A nanobody against benzene 1,2-dioxygenase

A histidine, set in a loop between a threonine and an aspartate, marked the site on benzene 1,2-dioxygenase from Spirochaetia that this nanobody faced. Several glutamates lay nearby. All the structures and effects described here were predicted by computation and assessed at the interface, not measured.

The target sequence was: MAEKLASESEIKEGEVFTCNTRIGRVALTRLNGKICAFENTCTHDGGPLNGGKLEGSEIVCPRHGARFNMETGEATRMPATESIEVYPVQIEDGQVVVDLDA

The starting nanobody was: EVQLVESGGGLVQPGGSLRLSCAASDYISSIRRIGWYRQAPGKGREFVAAILSNGYTIYADSVKGRFTISRDNSKNTVYLQMNSLRAEDTAVYYCAARLRDGSPSRYWGQGTQVTVSS

Backbone model:
Amino acid sequence: MAEKLASESEIKEGEVFTCNTRIGRVALTRLNGKICAFENTCTHDGGPLNGGKLEGSEIVCPRHGARFNMETGEATRMPATESIEVYPVQIEDGQVVVDLDA
Amino acid sequence: EVQLVESGGGLVQPGGSLRLSCAASDYISSIRRIGWYRQAPGKGREFVAAILSNGYTIYADSVKGRFTISRDNSKNTVYLQMNSLRAEDTAVYYCAARLRDGSPSRYWGQGTQVTVSS
Repeated sequence: MAEKLASESEIKEGEVFTCNTRIGRVALTRLNGKICAFENTCTHDGGPLNGGKLEGSEIVCPRHGARFNMETGEATRMPATESIEVYPVQIEDGQVVVDLDA
Repeated sequence: EVQLVESGGGLVQPGGSLRLSCAASDYISSIRRIGWYRQAPGKGREFVAAILSNGYTIYADSVKGRFTISRDNSKNTVYLQMNSLRAEDTAVYYCAARLRDGSPSRYWGQGTQVTVSS
């Protein structure tokens, strides 16, 4: 079901907003004006992604350099080979509402 | 389409163990991610554990060190070994899978009840 995770104003370009949710760690970011929600877990080592660099539409895992597309979840650079989860986002009354069960 | 059938639930005393099974109707290699979620009465479904196609495992903090997810590819089955069970582990446990076919949907089993009570 869709759940409010943040105010829209808290989510900025080039920054990662982190949430602990019932389905695990989730990250939010603004990418070219659009808010993306994705799994805040590197599929290579299980650690968080929120300490990594943002490069274009991708986030770089800070420990071993795995890369993931934040819009599609696709792993785009070794050592990660499995996608991270991405979640549908809607903006309702200035709030970021995310379908964590999608 | 994949069908998932959970089994192994039951009534167990605190400190006890259970092993849940999730039998998949499709080859495990077509599954990108398979795992366990649980839902207690009046709560949303919460993540428990998952195993990725590369064998990597992910656990919720609340179950780390007590639960172990594993798979047997020859039986198309994923297991959840639950040790040191507590009353707060009481829930319906669901197996869920995502496929490699690009579908955004998760496929859910019907669930198996785990009750931890004296």

Numbering runs sequentially along each chain, not by an antibody scheme. Each candidate carried changes to the incumbent, the best binder up to that point.

The first candidate combined R33Y, N54K and R98A. R33 in CDR1 had formed salt bridges with target E39 and E85, N54 in CDR2 had rested against target E82, and R98 in CDR3 had paired with E85. Interaction was predicted to be strongly disfavoured. No reliable placement emerged, plausibly because arginines facing acidic residues had been removed.

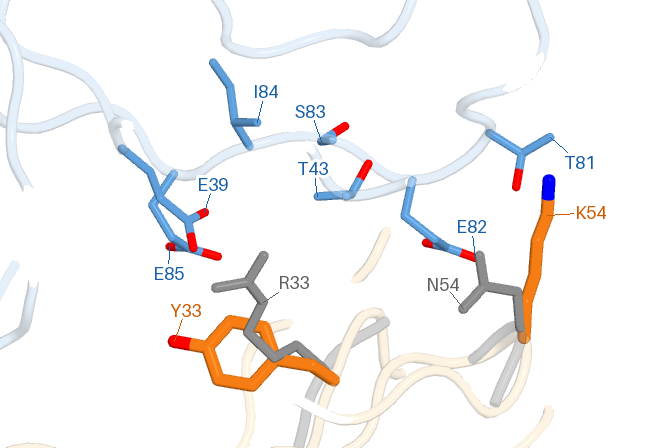
R33Y and N54K are laid onto the earlier pose near target E39, E82 and E85, with old side chains gray, new ones orange and target residues blue. Each close-up shows one of several predicted models, with close polar atoms joined by dashes; the description keeps to bonds found in a majority of the models.

R33D, Y56V and R98Q altered the same arginines and a CDR2 tyrosine that had lain along target T43 to G46. This candidate was likely to bind far less avidly than the incumbent. Its position was uncertain; an aspartate facing glutamates could have been repelled, though no change was isolated.

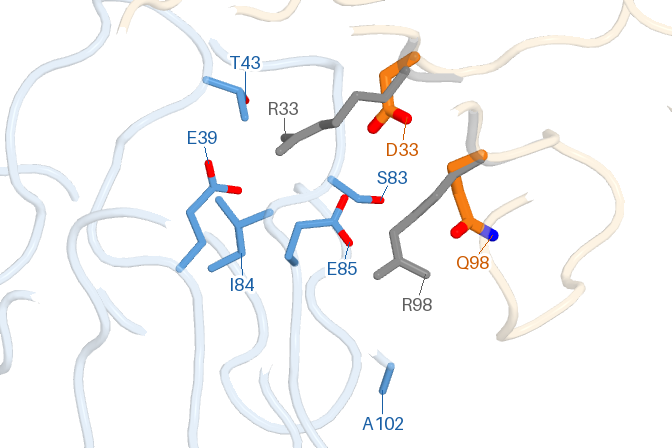
R33D and R98Q are laid onto the earlier pose near target E39 and E85.

Next came I28T, L52Y and N54G. I28 in CDR1 had no steady partner, while L52 and N54 in CDR2 both met target E82, and L52 also met T43. Judged against the incumbent, the predicted hold was looser. No dependable pose was found, leaving the cause unclear.

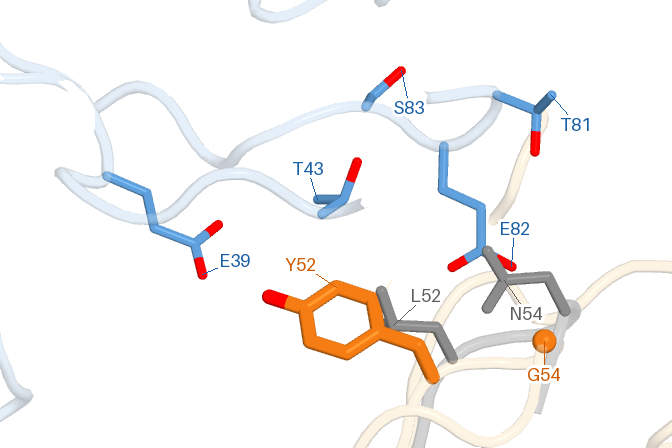
L52Y and N54G are shown with target T43 and E82.

R32Y replaced a CDR1 arginine that had paired with target E85. Due to this change, the modelled interaction was greatly reinforced, and the candidate became the incumbent. The binder shifted: Y32 settled against target E82, binder R33 exchanged its salt bridge to E85 for one to E82, and binder S53 gained a backbone hydrogen bond to E82. The benefit probably lay in this rearrangement, since the tyrosine's own contact did not persist in later designs.

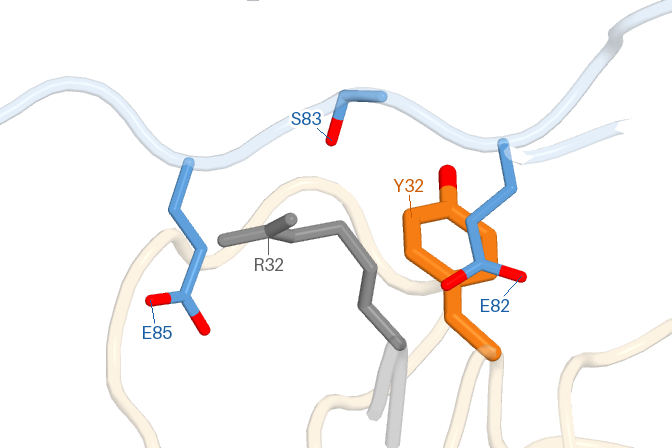
R32Y is shown with target E82, S83 and E85.

R33K altered the arginine now bridging target E39 and E82. Introducing it decreased the predicted affinity. The lysine kept only E39, and binder S53 lost its hydrogen bonds to E82. Arginine's broad guanidinium group could apparently serve both carboxylates where lysine's amine could not.

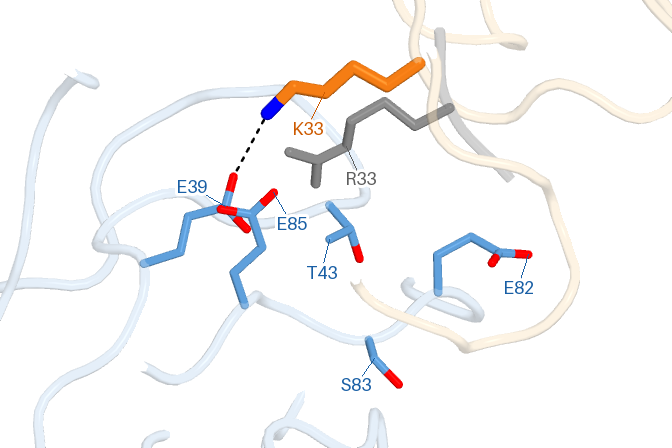
R33K is shown with target E39 and E82.

I58L changed a CDR2 residue lying against target T41 and G46. It appeared to improve predicted binding and was carried forward. Leucine touched the same residues, so the contacts did not explain the gain; its different branching may have fitted better.

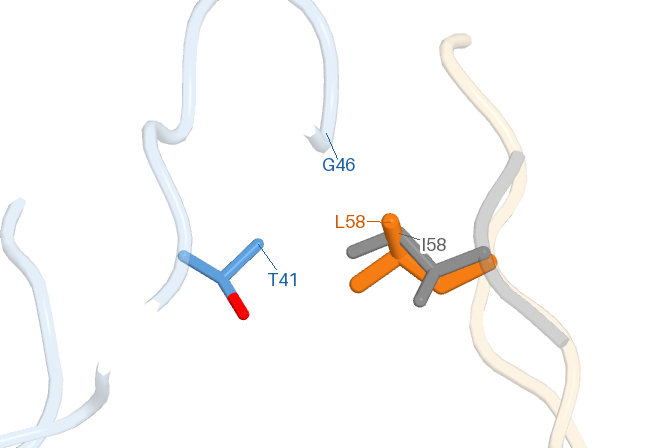
I58L is shown with target T41 and G46.

R98H replaced an arginine that by now paired with target E82 and E85 and hydrogen-bonded to S83. Under this variant, interaction was predicted to be disfavoured. Histidine reached only E85, and binder R33 lost its bridge to E82. A shorter, largely neutral side chain seemed unable to span the acidic patch.

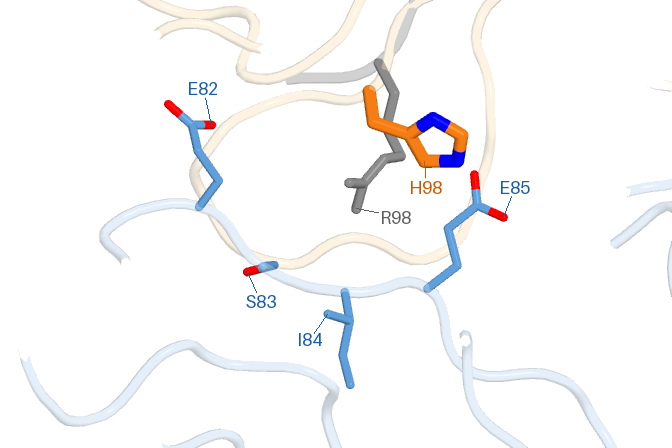
R98H is shown with target E82, S83 and E85.

Y56Q, R98D and R106Y came together. Y56 had contacted target D45 and G46, while R98 and R106, both in CDR3, had paired with target E85. The candidate was likely to bind far less avidly. It could not be placed with confidence, perhaps because an acid and a neutral ring had replaced positive charges beside glutamates.

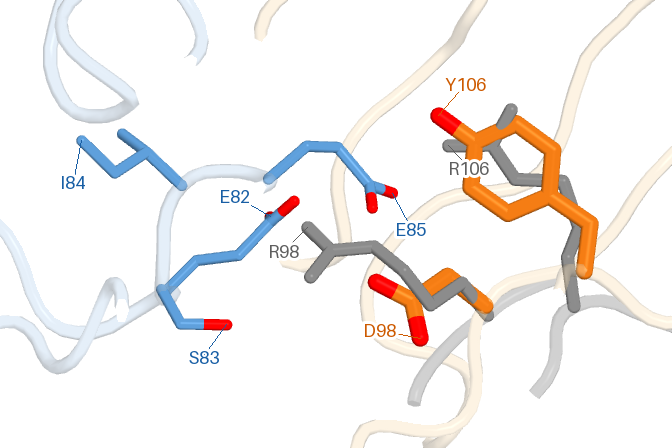
R106Y and R98D are laid onto the earlier pose near target E82 and E85.

S53Y changed a CDR2 serine hydrogen-bonded to target E82. The computed hold was looser than the incumbent's. The binder moved, the tyrosine only grazed target T43 and H44, and binder D101 came close to the like charge of E82. The ring was probably too bulky for the serine's place.

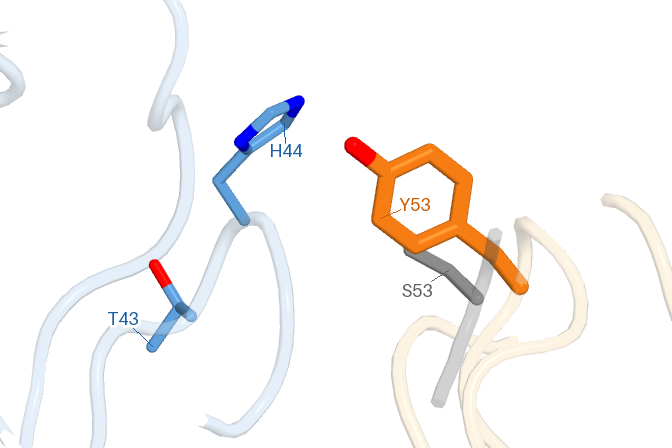
S53Y is shown with target T43 and H44, the old binder laid onto the new pose.

Y32K, D101Y and R106S followed. Y32 now had no steady contact, the backbone of D101 in CDR3 bonded to target S83, and R106 paired with target E85. Together the changes severely undermined the modelled interaction. No trustworthy pose resulted; losing the salt bridge may have contributed, despite the charge added elsewhere.

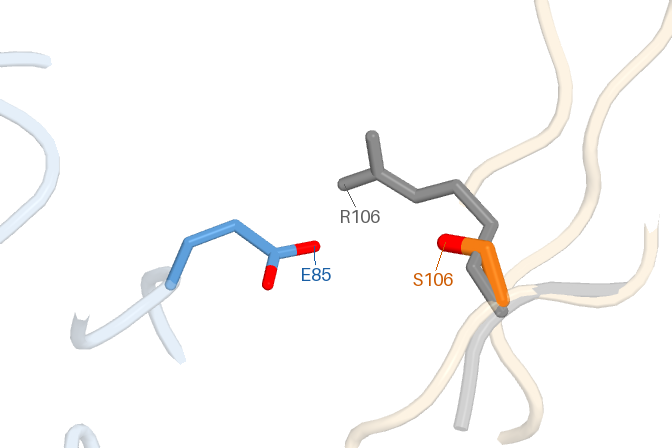
R106S is laid onto the earlier pose beside target E85.

L52M replaced the leucine resting against target T43 and E82. Introducing it left the predicted affinity about unchanged, and the incumbent stayed. Methionine kept T43 but not E82, a loss this design seemed to tolerate.

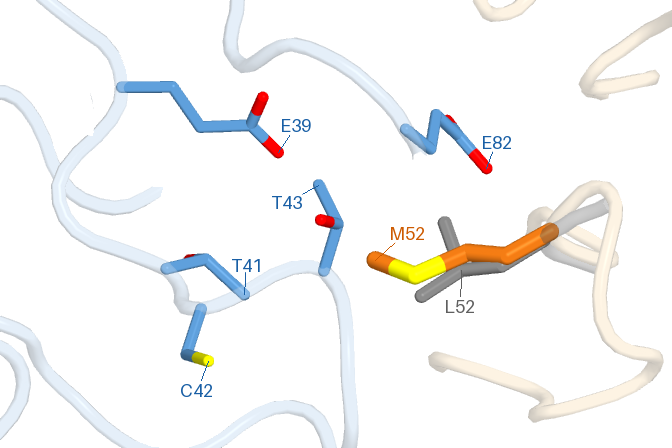
L52M is shown with target T43 and E82.

Another candidate joined Y56F, R100K and S103R. Y56 had touched target G46 and hydrogen-bonded to the D45 backbone. In CDR3, R100 had contacted target T81, E82 and S83, while S103 had no steady partner. The set appeared to improve predicted binding and became the incumbent. F56 still lay against D45, K100 kept E82 and the backbone pairing with S83, and R103 reached target T72, hydrogen-bonding to its backbone. That added contact may have helped, but the credit could not be divided.

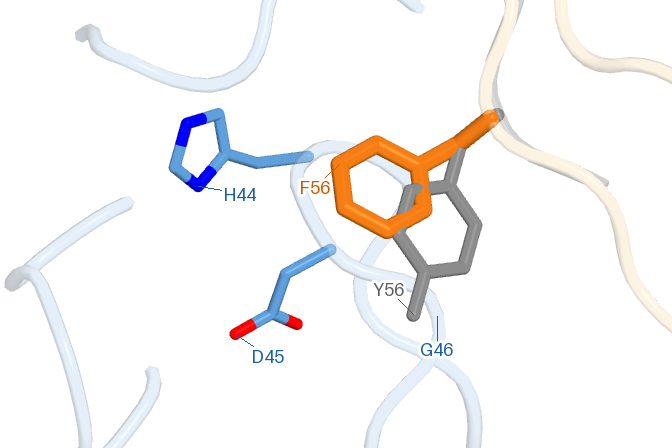
Y56F is shown with target H44, D45 and G46.

F56Y, D101Y and R103P altered residues that respectively lay against target D45, brushed S83 and bonded to T72. Interaction was predicted to be strongly disfavoured. Y56 recovered its hydrogen bond, but neither Y101 nor P103 held a steady contact. Losing T72 or stiffening CDR3 with proline could have been responsible.

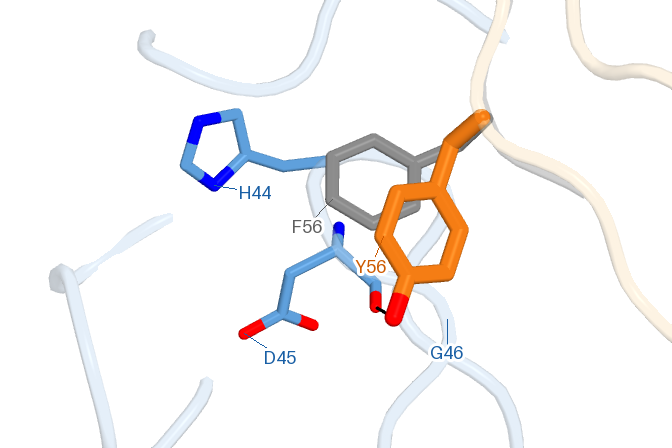
F56Y is shown with target H44, D45 and G46.

L52Y, F56Y and K100R changed the binder's contacts with target T43 and E82, with D45, and with E82 and S83, respectively. The candidate was likely to bind far less avidly. Its placement was unresolved. Since the latter changes restored previously workable residues, crowding by Y52 was a reasonable but unproven suspect.

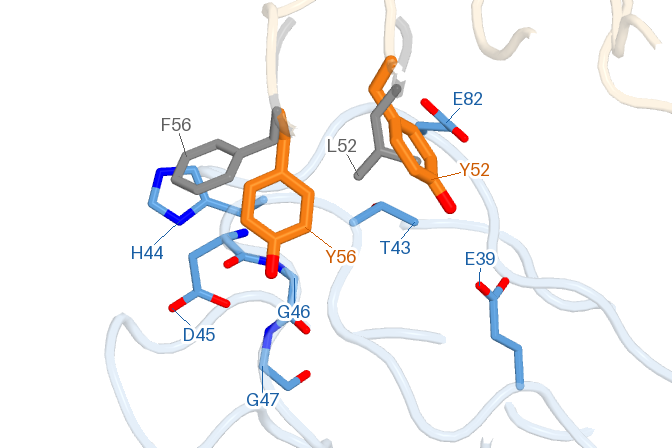
F56Y and L52Y are laid onto the earlier pose near target T43, D45 and E82.

N54F, F56Y and D101L were then combined. N54 had hydrogen-bonded to the backbone of target T43 and H44, F56 had met D45, and D101 had brushed S83. The predicted hold was looser than the incumbent's. Both rings leaned against H44, L101 only skimmed target T81 and S83, and binder R98 exchanged E82 for E39. Ring contacts apparently did not repay the lost polar ones.

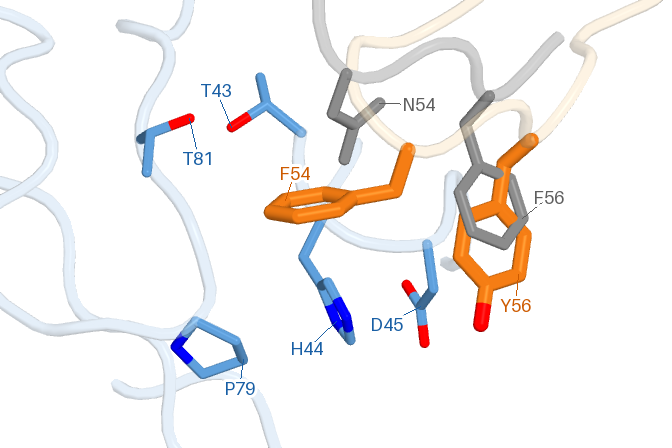
F56Y and N54F are shown with target T43, H44 and D45.

L52M, F56Y and R98W altered the residues meeting target T43 and D45, along with the arginine spanning E82 and E85. Due to these changes, the modelled interaction was greatly undermined. The binder shifted, W98 scarcely reached E85, and binder R33 and S53 lost bonds to E82. This fitted a need for arginine at 98, though the other changes may have shared the cost.

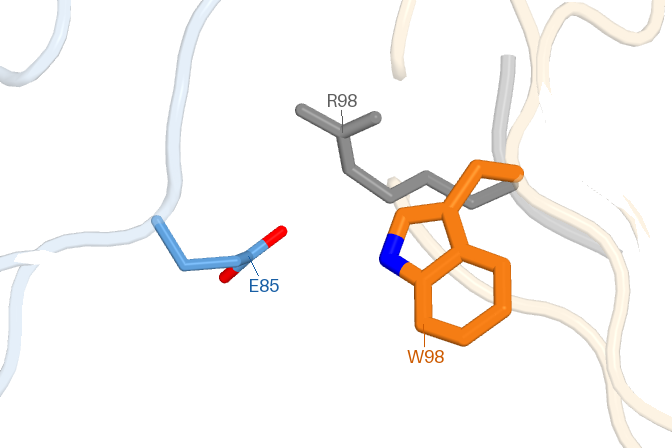
R98W is shown with target E85, the old binder laid onto the new pose.

L52M was also tried alone in this incumbent, where leucine still met target T43 and E82. Introducing it sharply decreased the predicted affinity. Methionine again kept only T43, but now binder N54 lost its bond to T43, and K100 lost its E82 contact and backbone pairing with target S83. The effect of methionine therefore seemed to depend on the surrounding sequence.

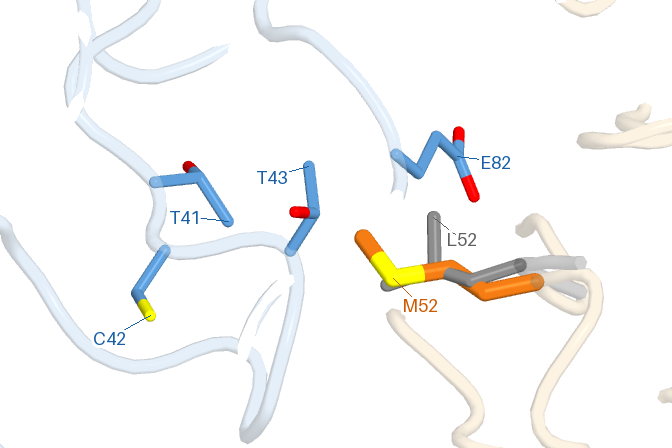
L52M is shown with target T41, T43 and E82.

The best design overall carried R32Y, Y56F, I58L, R100K and S103R. It had a confidently modelled interface and was predicted to bind far better than the start.

Its sequence was: EVQLVESGGGLVQPGGSLRLSCAASDYISSIYRIGWYRQAPGKGREFVAAILSNGFTLYADSVKGRFTISRDNSKNTVYLQMNSLRAEDTAVYYCAARLKDGRPSRYWGQGTQVTVSS

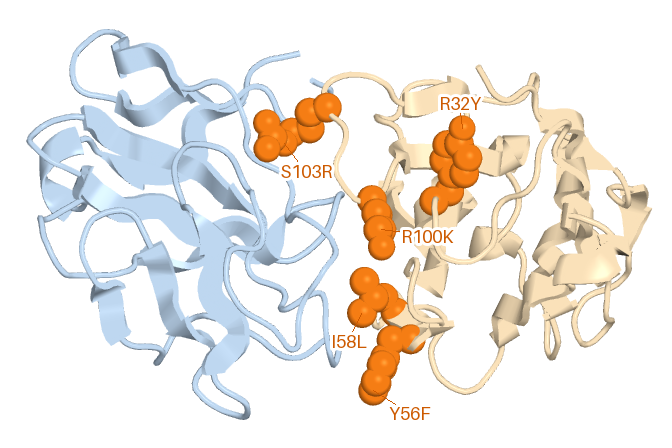
The final complex is shown with the target pale blue, the binder pale orange and side chains differing from the start as orange spheres.

For this target, the predictions favoured well-placed arginines: binder R33 between target E39 and E82, R98 between E82 and E85, and R106 beside E85. Charge was not preferred everywhere, since tyrosine outperformed arginine at 32. In CDR2 they favoured small polar residues, S53 for target E82 and N54 for the T43 and H44 backbone, with leucines at 52 and 58 against target T43 and T41 and an aromatic ring at 56 against D45. Binder K100 and R103, supported only jointly with F56, extended the interface to target S83 and T72, while framework residues 45 to 47, never varied, met target R22 and I23. The predictions argued against replacing R33 or R98, placing acids opposite the glutamates, putting methionine at 52 in the final design, and introducing bulky rings at 52 to 54, although only S53Y tested such a ring alone.